# Nanobody mutations against quinol monooxygenase YgiN

The target was quinol monooxygenase YgiN from Bacteroidota.

Target sequence: MKAVKVTYTVAREFAEKNNQNIQAFLEEVKAIGDHGMRYHVFLAEDGKTFTHLSIYNNDASQKRFLALKTFLTFQQQRDENLESEPRIEALNLLHTSHAVFN

Starting nanobody, numbered sequentially along the chain: QVQLQESGGGLVQAGGSLRLSCAASGRTFSLATMGWFRQAPGKEREFVAAVSRSDGSTYYADSVKGRFTISRDNAKNTVFLQMNSLKPEDTAVYYCAGISEFLPDLPVEAVNYWGKGTQVTVSS

Structure prediction before any mutation:
Amino acid sequence: MKAVKVTYTVAREFAEKNNQNIQAFLEEVKAIGDHGMRYHVFLAEDGKTFTHLSIYNNDASQKRFLALKTFLTFQQQRDENLESEPRIEALNLLHTSHAVFN
Amino acid sequence: QVQLQESGGGLVQAGGSLRLSCAASGRTFSLATMGWFRQAPGKEREFVAAVSRSDGSTYYADSVKGRFTISRDNAKNTVFLQMNSLKPEDTAVYYCAGISEFLPDLPVEAVNYWGKGTQVTVSS
């Protein structure tokens, strides 16, 4: 089971809009129902550095997510407001305290 | 804003070679992966090749493996597609693509930026 960690910093004046755009694409994901994802977004103490940690049950779930219009809109607007290159890390899930999927 | 500009297309005989180039401008550090798609008349746009900025990993559609080579000059924000042993079936408009999160078999809808395309015609 693979995970993706994405870390990036946006301009301070964009941080709230970035948060709103994240809320929008997560609402679209929730509307799918059984979407096959576990997705967490964290904000650092600086108020402008975001970390997205995602886990997918399979490649099809990930591909569907990457094609969502709200996610593409989020990416476009984030990309216009980046302070530096996003760091993207593919990770392997080694251990959990709970079942990630049923 | 990211802009992608292709060049190098044209008419070539079967068995011949062409080299495509795509220059990116604008906020190019958001382009973790650059690549090529193609669209033949009456067909869906399909993946051809991609290369990662960070580690230089390359990916190819099965139909072009061994014939096409993708490479990237990160300093110039340019990606190249060397196309050898061209066949009539390779005839298509070739589109440069900028991709923030790449996977093999990525759906066309998940591509973040497109070039305008360059025509490649392979005559028999």
């Amino acid at each position: 089971m693979k995970a993706v960690k994405v870390t990036y910093t946006v301009a301070r004046e964009f941080a709230e809009k970035n948060n709103q755009n994240i809320q929008a694409f997560l609402e679209e994901v929730k509307a799918i129902g059984d979407h096959g994802m576990r997705y967490h977004v964290f904000l650092a103490e600086d108020g402008k550095t975001f970390t997205h940690l995602s886990i997918y049950n399979n490649d099809a779930s990930q591909k569907r997510f990457l094609a969502l219009k709200t996610f593409l809109t989020f990416q476009q607007q984030r990309d216009e407001n980046l302070e530096s290159e996003p760091r993207i890390e593919a990770l392997n899930l080694l251990h959990t305290s709970h079942a990630v999927f049923n | 804003q990211v802009q992608l500009q292709e060049s190098g297309g044209g008419l070539v005989q079967a068995g011949g070679s062409l080299r495509l180039s795509c220059a990116a401008s604008g906020r190019t550090f958001s382009l973790a992966t650059m690549g090529w798609f193609r669209q033949a008349p009456g067909k869906e746009r399909e993946f051809v090749a991609a290369v990662s900025r960070s580690d230089g990993s390359t990916y190819y559609a099965d139909s072009v493996k061994g014939r096409f080579t993708i490479s990237r000059d990160n300093a110039k924000n340019t990606v190249f597609l060397q196309m050898n042993s061209l066949k009539p079936e390779d005839t298509a408009v070739y589109y440069c693509a900028g991709i923030s999160e790449f996977l093999p078999d990525l759906p066309v809808e998940a591509v973040n930026y497109w070039g305008k395309g360059t025509q490649v015609t392979v005559s028999s």

All structures and outcomes here were predicted by computer, and none was measured in an experiment.

## CDR3 and the target's helices

The first mutant, A110E, was expected to be a much weaker binder than the starting nanobody, which served as the template. In CDR3, A110 had rested against the target's helical residues L66 and A67, but with glutamate the complex could not be modelled reliably. A larger, charged side chain probably fitted this nonpolar patch poorly.

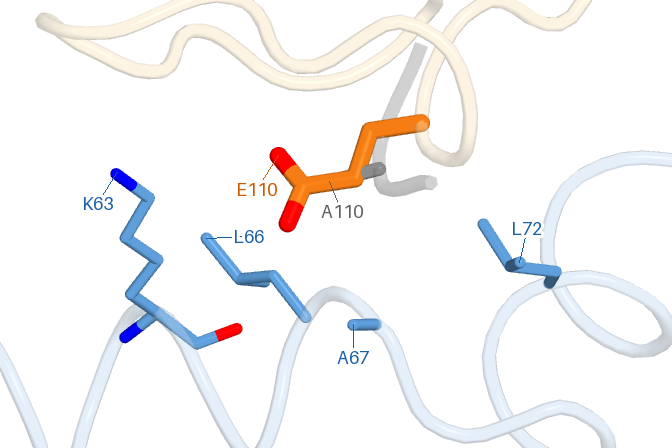
A110E beside target K63, L66, A67 and L72, with the old side chain in gray, the new one in orange and target residues in blue. In every panel, a dashed line is a polar contact in that particular model; the text follows the consensus of the predictions, so the two can differ.

N112H also came out far behind in the prediction. The asparagine had hydrogen-bonded to target Q75, whereas histidine lay against Q75 and Q76 and bonded to D79. The nanobody's F102 gained contacts with target V4 and A90, while its R27 lost hold of target E80. The new contacts apparently could not replace the original arrangement.

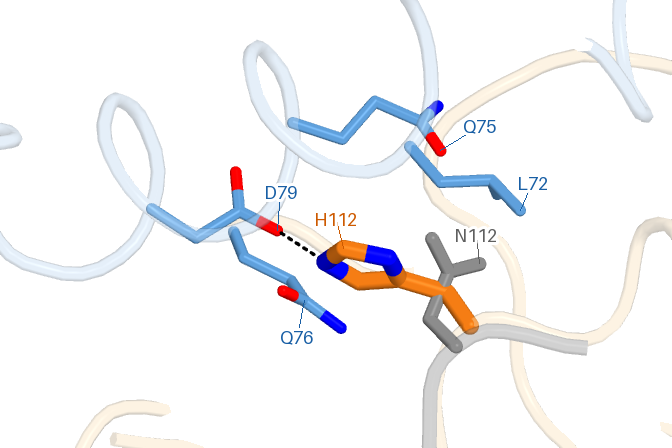
N112H with target L72, Q75, Q76 and D79.

## Positions in CDR1 and CDR2

T33A was expected to be a stronger binder and became the template. Neither threonine nor alanine at this CDR1 position touched the target consistently, so the contacts did not explain the gain. An indirect effect on loop shape was one possibility.

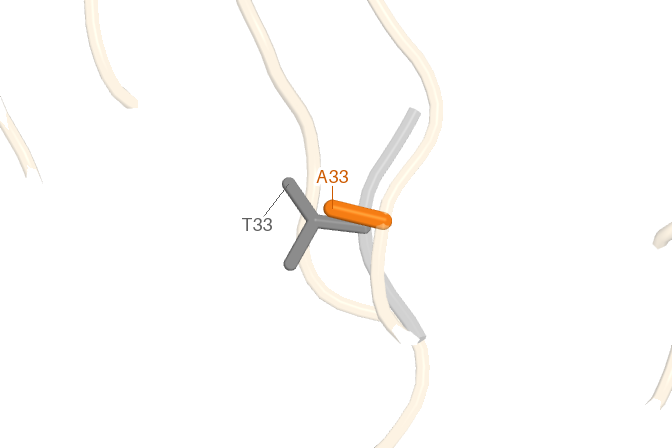
T33A, with no target residue close enough to draw.

With R53K, in CDR2, the prediction was essentially unchanged, and the template was kept. Arginine had only grazed target E85 in the template's model. Lysine formed a salt bridge with it, and the nanobody's R27 added a hydrogen bond to the backbone of target D79. Either positive side chain seemed acceptable beside this acidic loop residue.

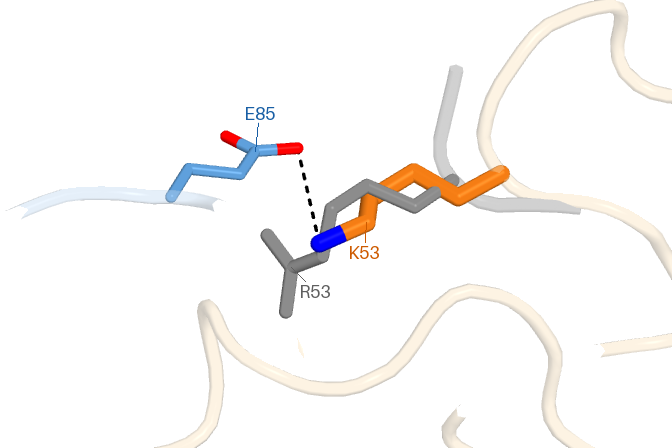
R53K with target E85.

## Along the CDR3 loop

The prediction put N112G far behind the template. Glycine removed the side chain that had hydrogen-bonded to target Q75, and no dependable binding arrangement emerged. Together with the histidine mutant, this suggested that the site needed the particular reach and polarity of asparagine.

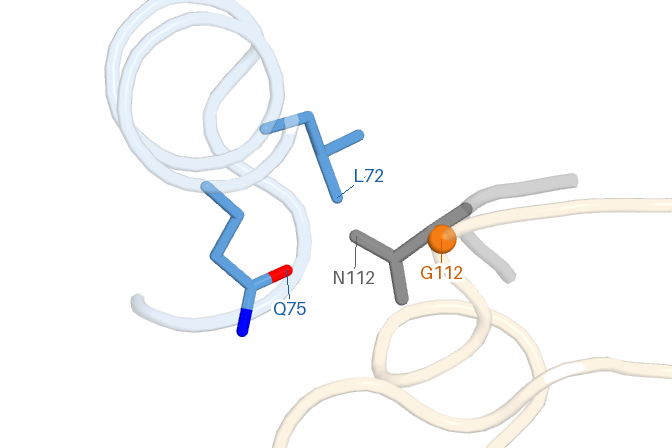
N112G with target L72 and Q75.

A110R was expected to be a much weaker binder. Replacing the alanine that sat on target L66 and A67 again left the nanobody's placement uncertain. Since both charges had fared badly, the likely problem was fitting a long, polar side chain into a space suited to a methyl group.

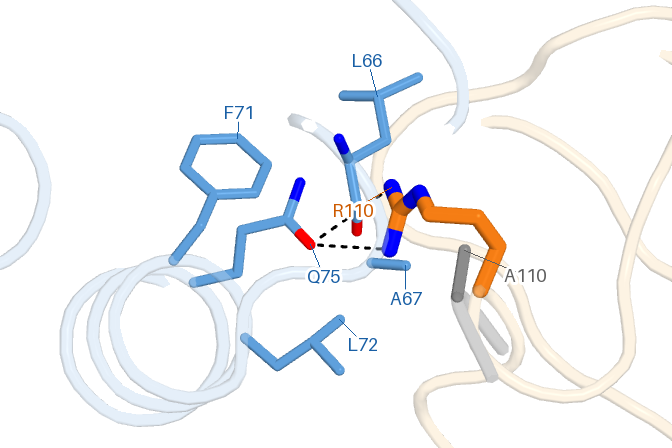
A110R with target L66, A67, F71, L72 and Q75.

I99L came out behind in the prediction. Neither residue made a lasting contact with the target, although the nanobody's L106 now settled against target L66. The contacts left the loss unexplained, but moving the side chain's branch point may have altered the base of CDR3.

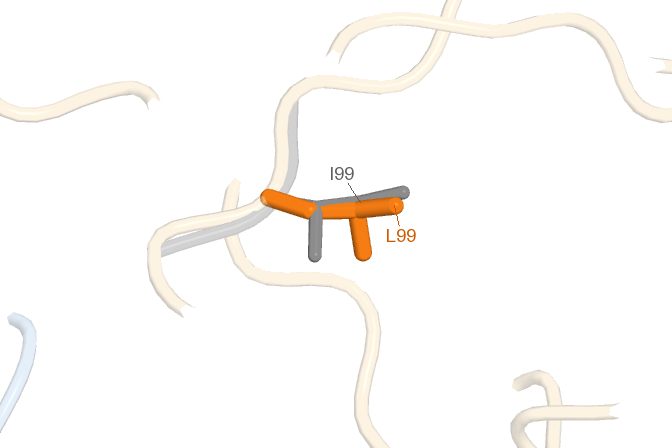
I99L, with no target residue near enough to show.

A weaker binder was also expected from L106Q. Leucine had brushed target L66, and glutamine lost that contact. Elsewhere, the nanobody's D105 gained a salt bridge to target K63, and its R27 bonded to the backbone of target D79. These gains did not rescue the mutant, perhaps because the loop needed a nonpolar residue at 106.

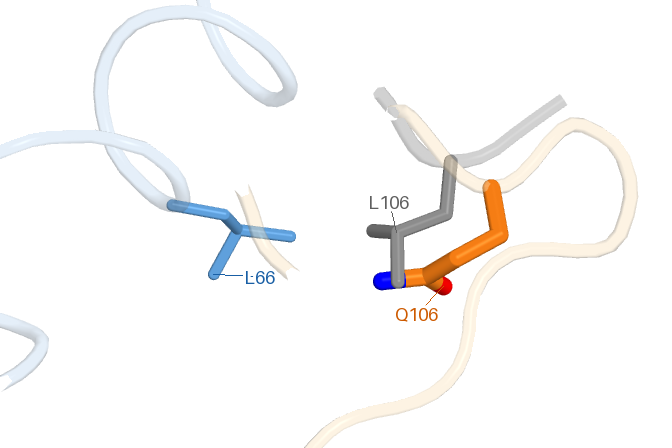
L106Q with target L66.

L106I finished about level in the prediction and was not adopted. Isoleucine also lost the light touch on target L66, and the same bond from nanobody R27 to target D79 appeared. Comparing the two mutants suggested that hydrophobic character at 106 mattered more than the contact itself.

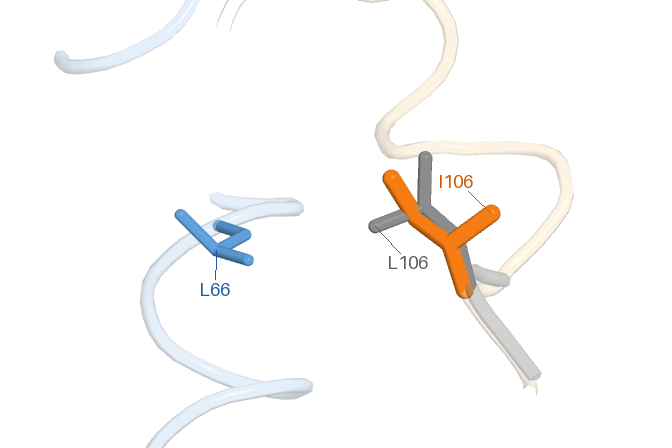
L106I with target L66.

D105Q fell far behind in the prediction. Aspartate and glutamine both made only marginal contact with target K63, so the contacts did not account for so large a loss. Removing a negative charge near the lysine, or disturbing the loop's shape, might have contributed.

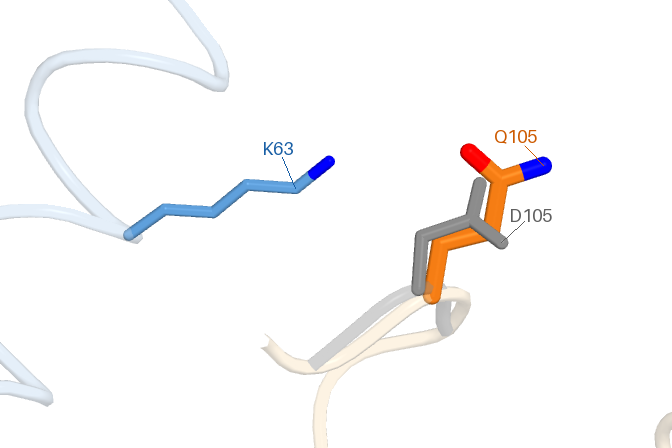
D105Q with target K63.

## Around the target's D79 and E80

S30D was expected to be a weaker binder. In CDR1, serine had sat against target D79, and aspartate kept that contact while bringing two negative charges together. The position probably tolerated little beyond a small serine, with repulsion a possible added cost.

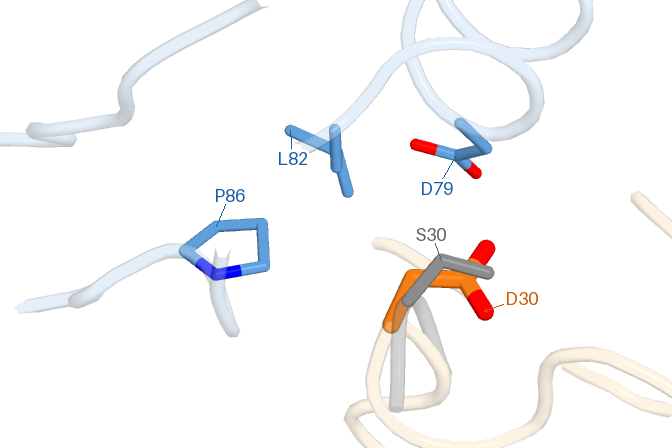
S30D with target D79, L82 and P86.

For Y113W, the predicted outcome was a much weaker binder. This CDR3 tyrosine had hydrogen-bonded to target D79 in the starting design, though it only skimmed Q76 and D79 in the template. Tryptophan leaned on Q76 and no longer touched D79. Its larger ring, lacking a hydroxyl, may have suited this polar surface less well.

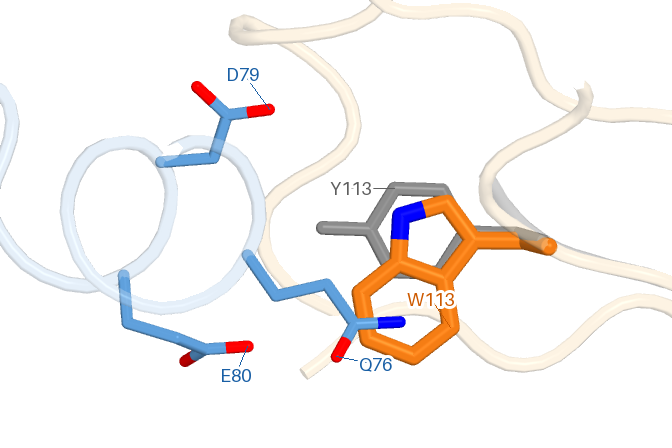
Y113W with target Q76, D79 and E80.

R27K, in CDR1, came out ahead in the prediction and joined T33A in the template. Like arginine, lysine lay against target E80 and hydrogen-bonded to the backbone of E80 and L82. The unchanged contacts gave no clear reason for the gain, though a compact amino group might have fitted better among the carbonyls at the helix end.

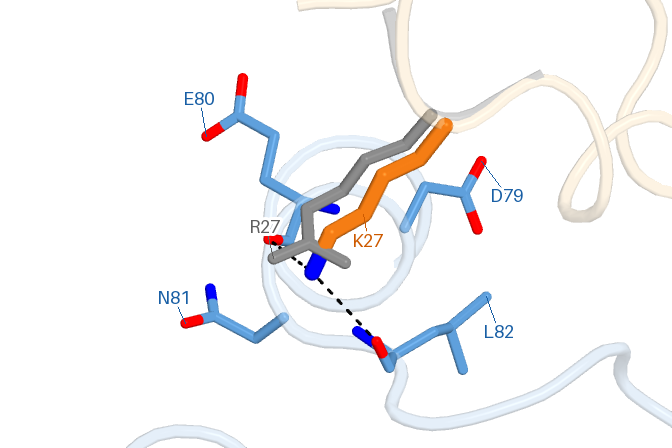
R27K with target D79, E80, N81 and L82.

## CDR3 beside the target's K63 and L66

A110V was expected to be a weaker binder than the updated template. Valine still touched target L66 and A67, but other contacts shifted. The nanobody's E101 left target L66, and its L103 traded target Q62 and K63 for V4. Its L106 and E109 reached target D59 and K63, respectively. Even modest nonpolar bulk seemed to displace the loop, supporting a size limit at 110.

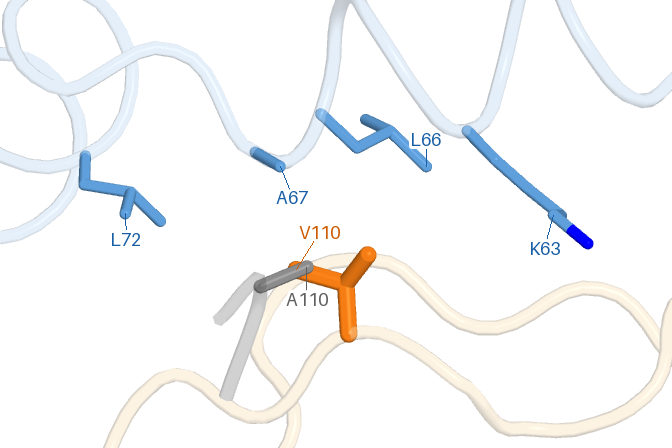
A110V with target K63, L66, A67 and L72.

The prediction placed P104I behind the template. Proline and isoleucine each had only a glancing contact with target K63, which offered no explanation. Proline restricts the backbone, so it may have helped hold CDR3 in shape.

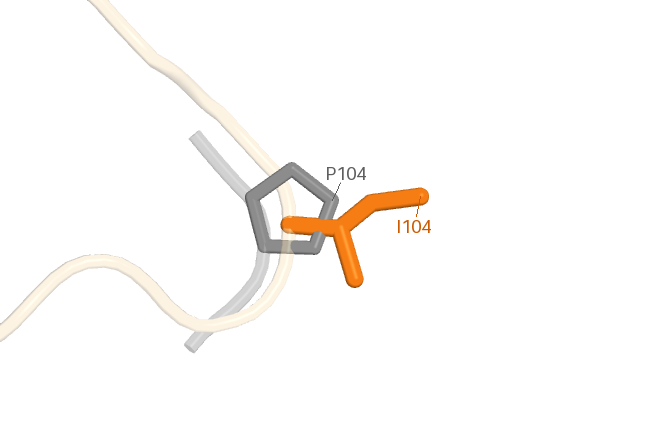
P104I, with no target residue within drawing range.

## CDR1 against the target's D79

S30T came out far behind in the prediction. Threonine still touched target D79, but hydrogen bonds from nanobody K27 to the target's L82 backbone and from nanobody Y113 to target D79 disappeared. Because a neutral residue had also been unfavorable here, crowding offered a more general explanation than charge.

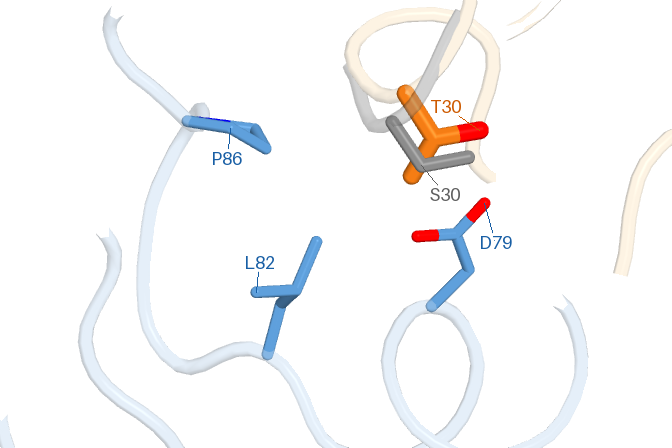
S30T with target D79, L82 and P86.

## CDR3 against the helix at Q62

L103I was expected to be a stronger binder and was carried forward. Isoleucine contacted target Q62, K63 and L66, just as leucine had. The contacts alone did not explain the gain, but branching closer to the backbone may have improved the fit or steadied the loop.

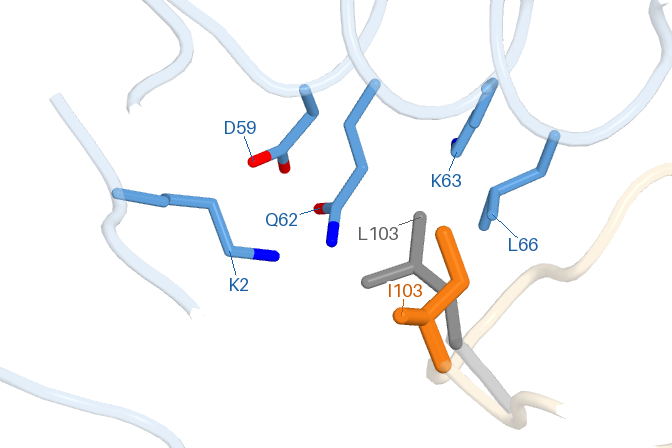
L103I with target K2, D59, Q62, K63 and L66.

## What the predictions favor against YgiN

The best design combined T33A, R27K and L103I. It came out far ahead of the starting nanobody in the prediction, with a confidently modelled interface.

Final nanobody: QVQLQESGGGLVQAGGSLRLSCAASGKTFSLAAMGWFRQAPGKEREFVAAVSRSDGSTYYADSVKGRFTISRDNAKNTVFLQMNSLKPEDTAVYYCAGISEFIPDLPVEAVNYWGKGTQVTVSS

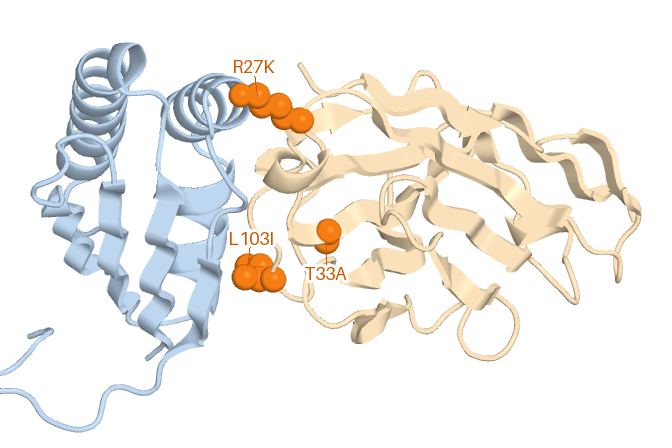
The whole final complex, with the target in pale blue, the nanobody in pale orange and side chains differing from the start as orange spheres.

Against the target's Q62, K63, L66 and A67, the predictions favored close packing by CDR3, with isoleucine at nanobody position 103 and a small alanine at 110. The nanobody's E101 and P107 completed this patch but were never varied.

Along the target's Q75 to L82, they favored precisely sized polar side chains: asparagine at 112 for Q75, tyrosine at 113 and serine at 30 for D79, and lysine at 27 for the backbone of E80 and L82. In the final model, nanobody S100 also bonded to target D79, and nanobody Q1 touched target E80. On the adjoining target loop, the unvaried nanobody F29 covered L82, S84 and E85, while either arginine or lysine at 53 suited E85.

Nanobody positions with little direct contact mattered too. The predictions preferred alanine at 33, isoleucine at 99, proline at 104, aspartate at 105, and leucine or isoleucine at 106. They argued against added bulk at 30, 110 and 113, histidine or glycine at 112, and taking extra contacts alone as a sign of a better design.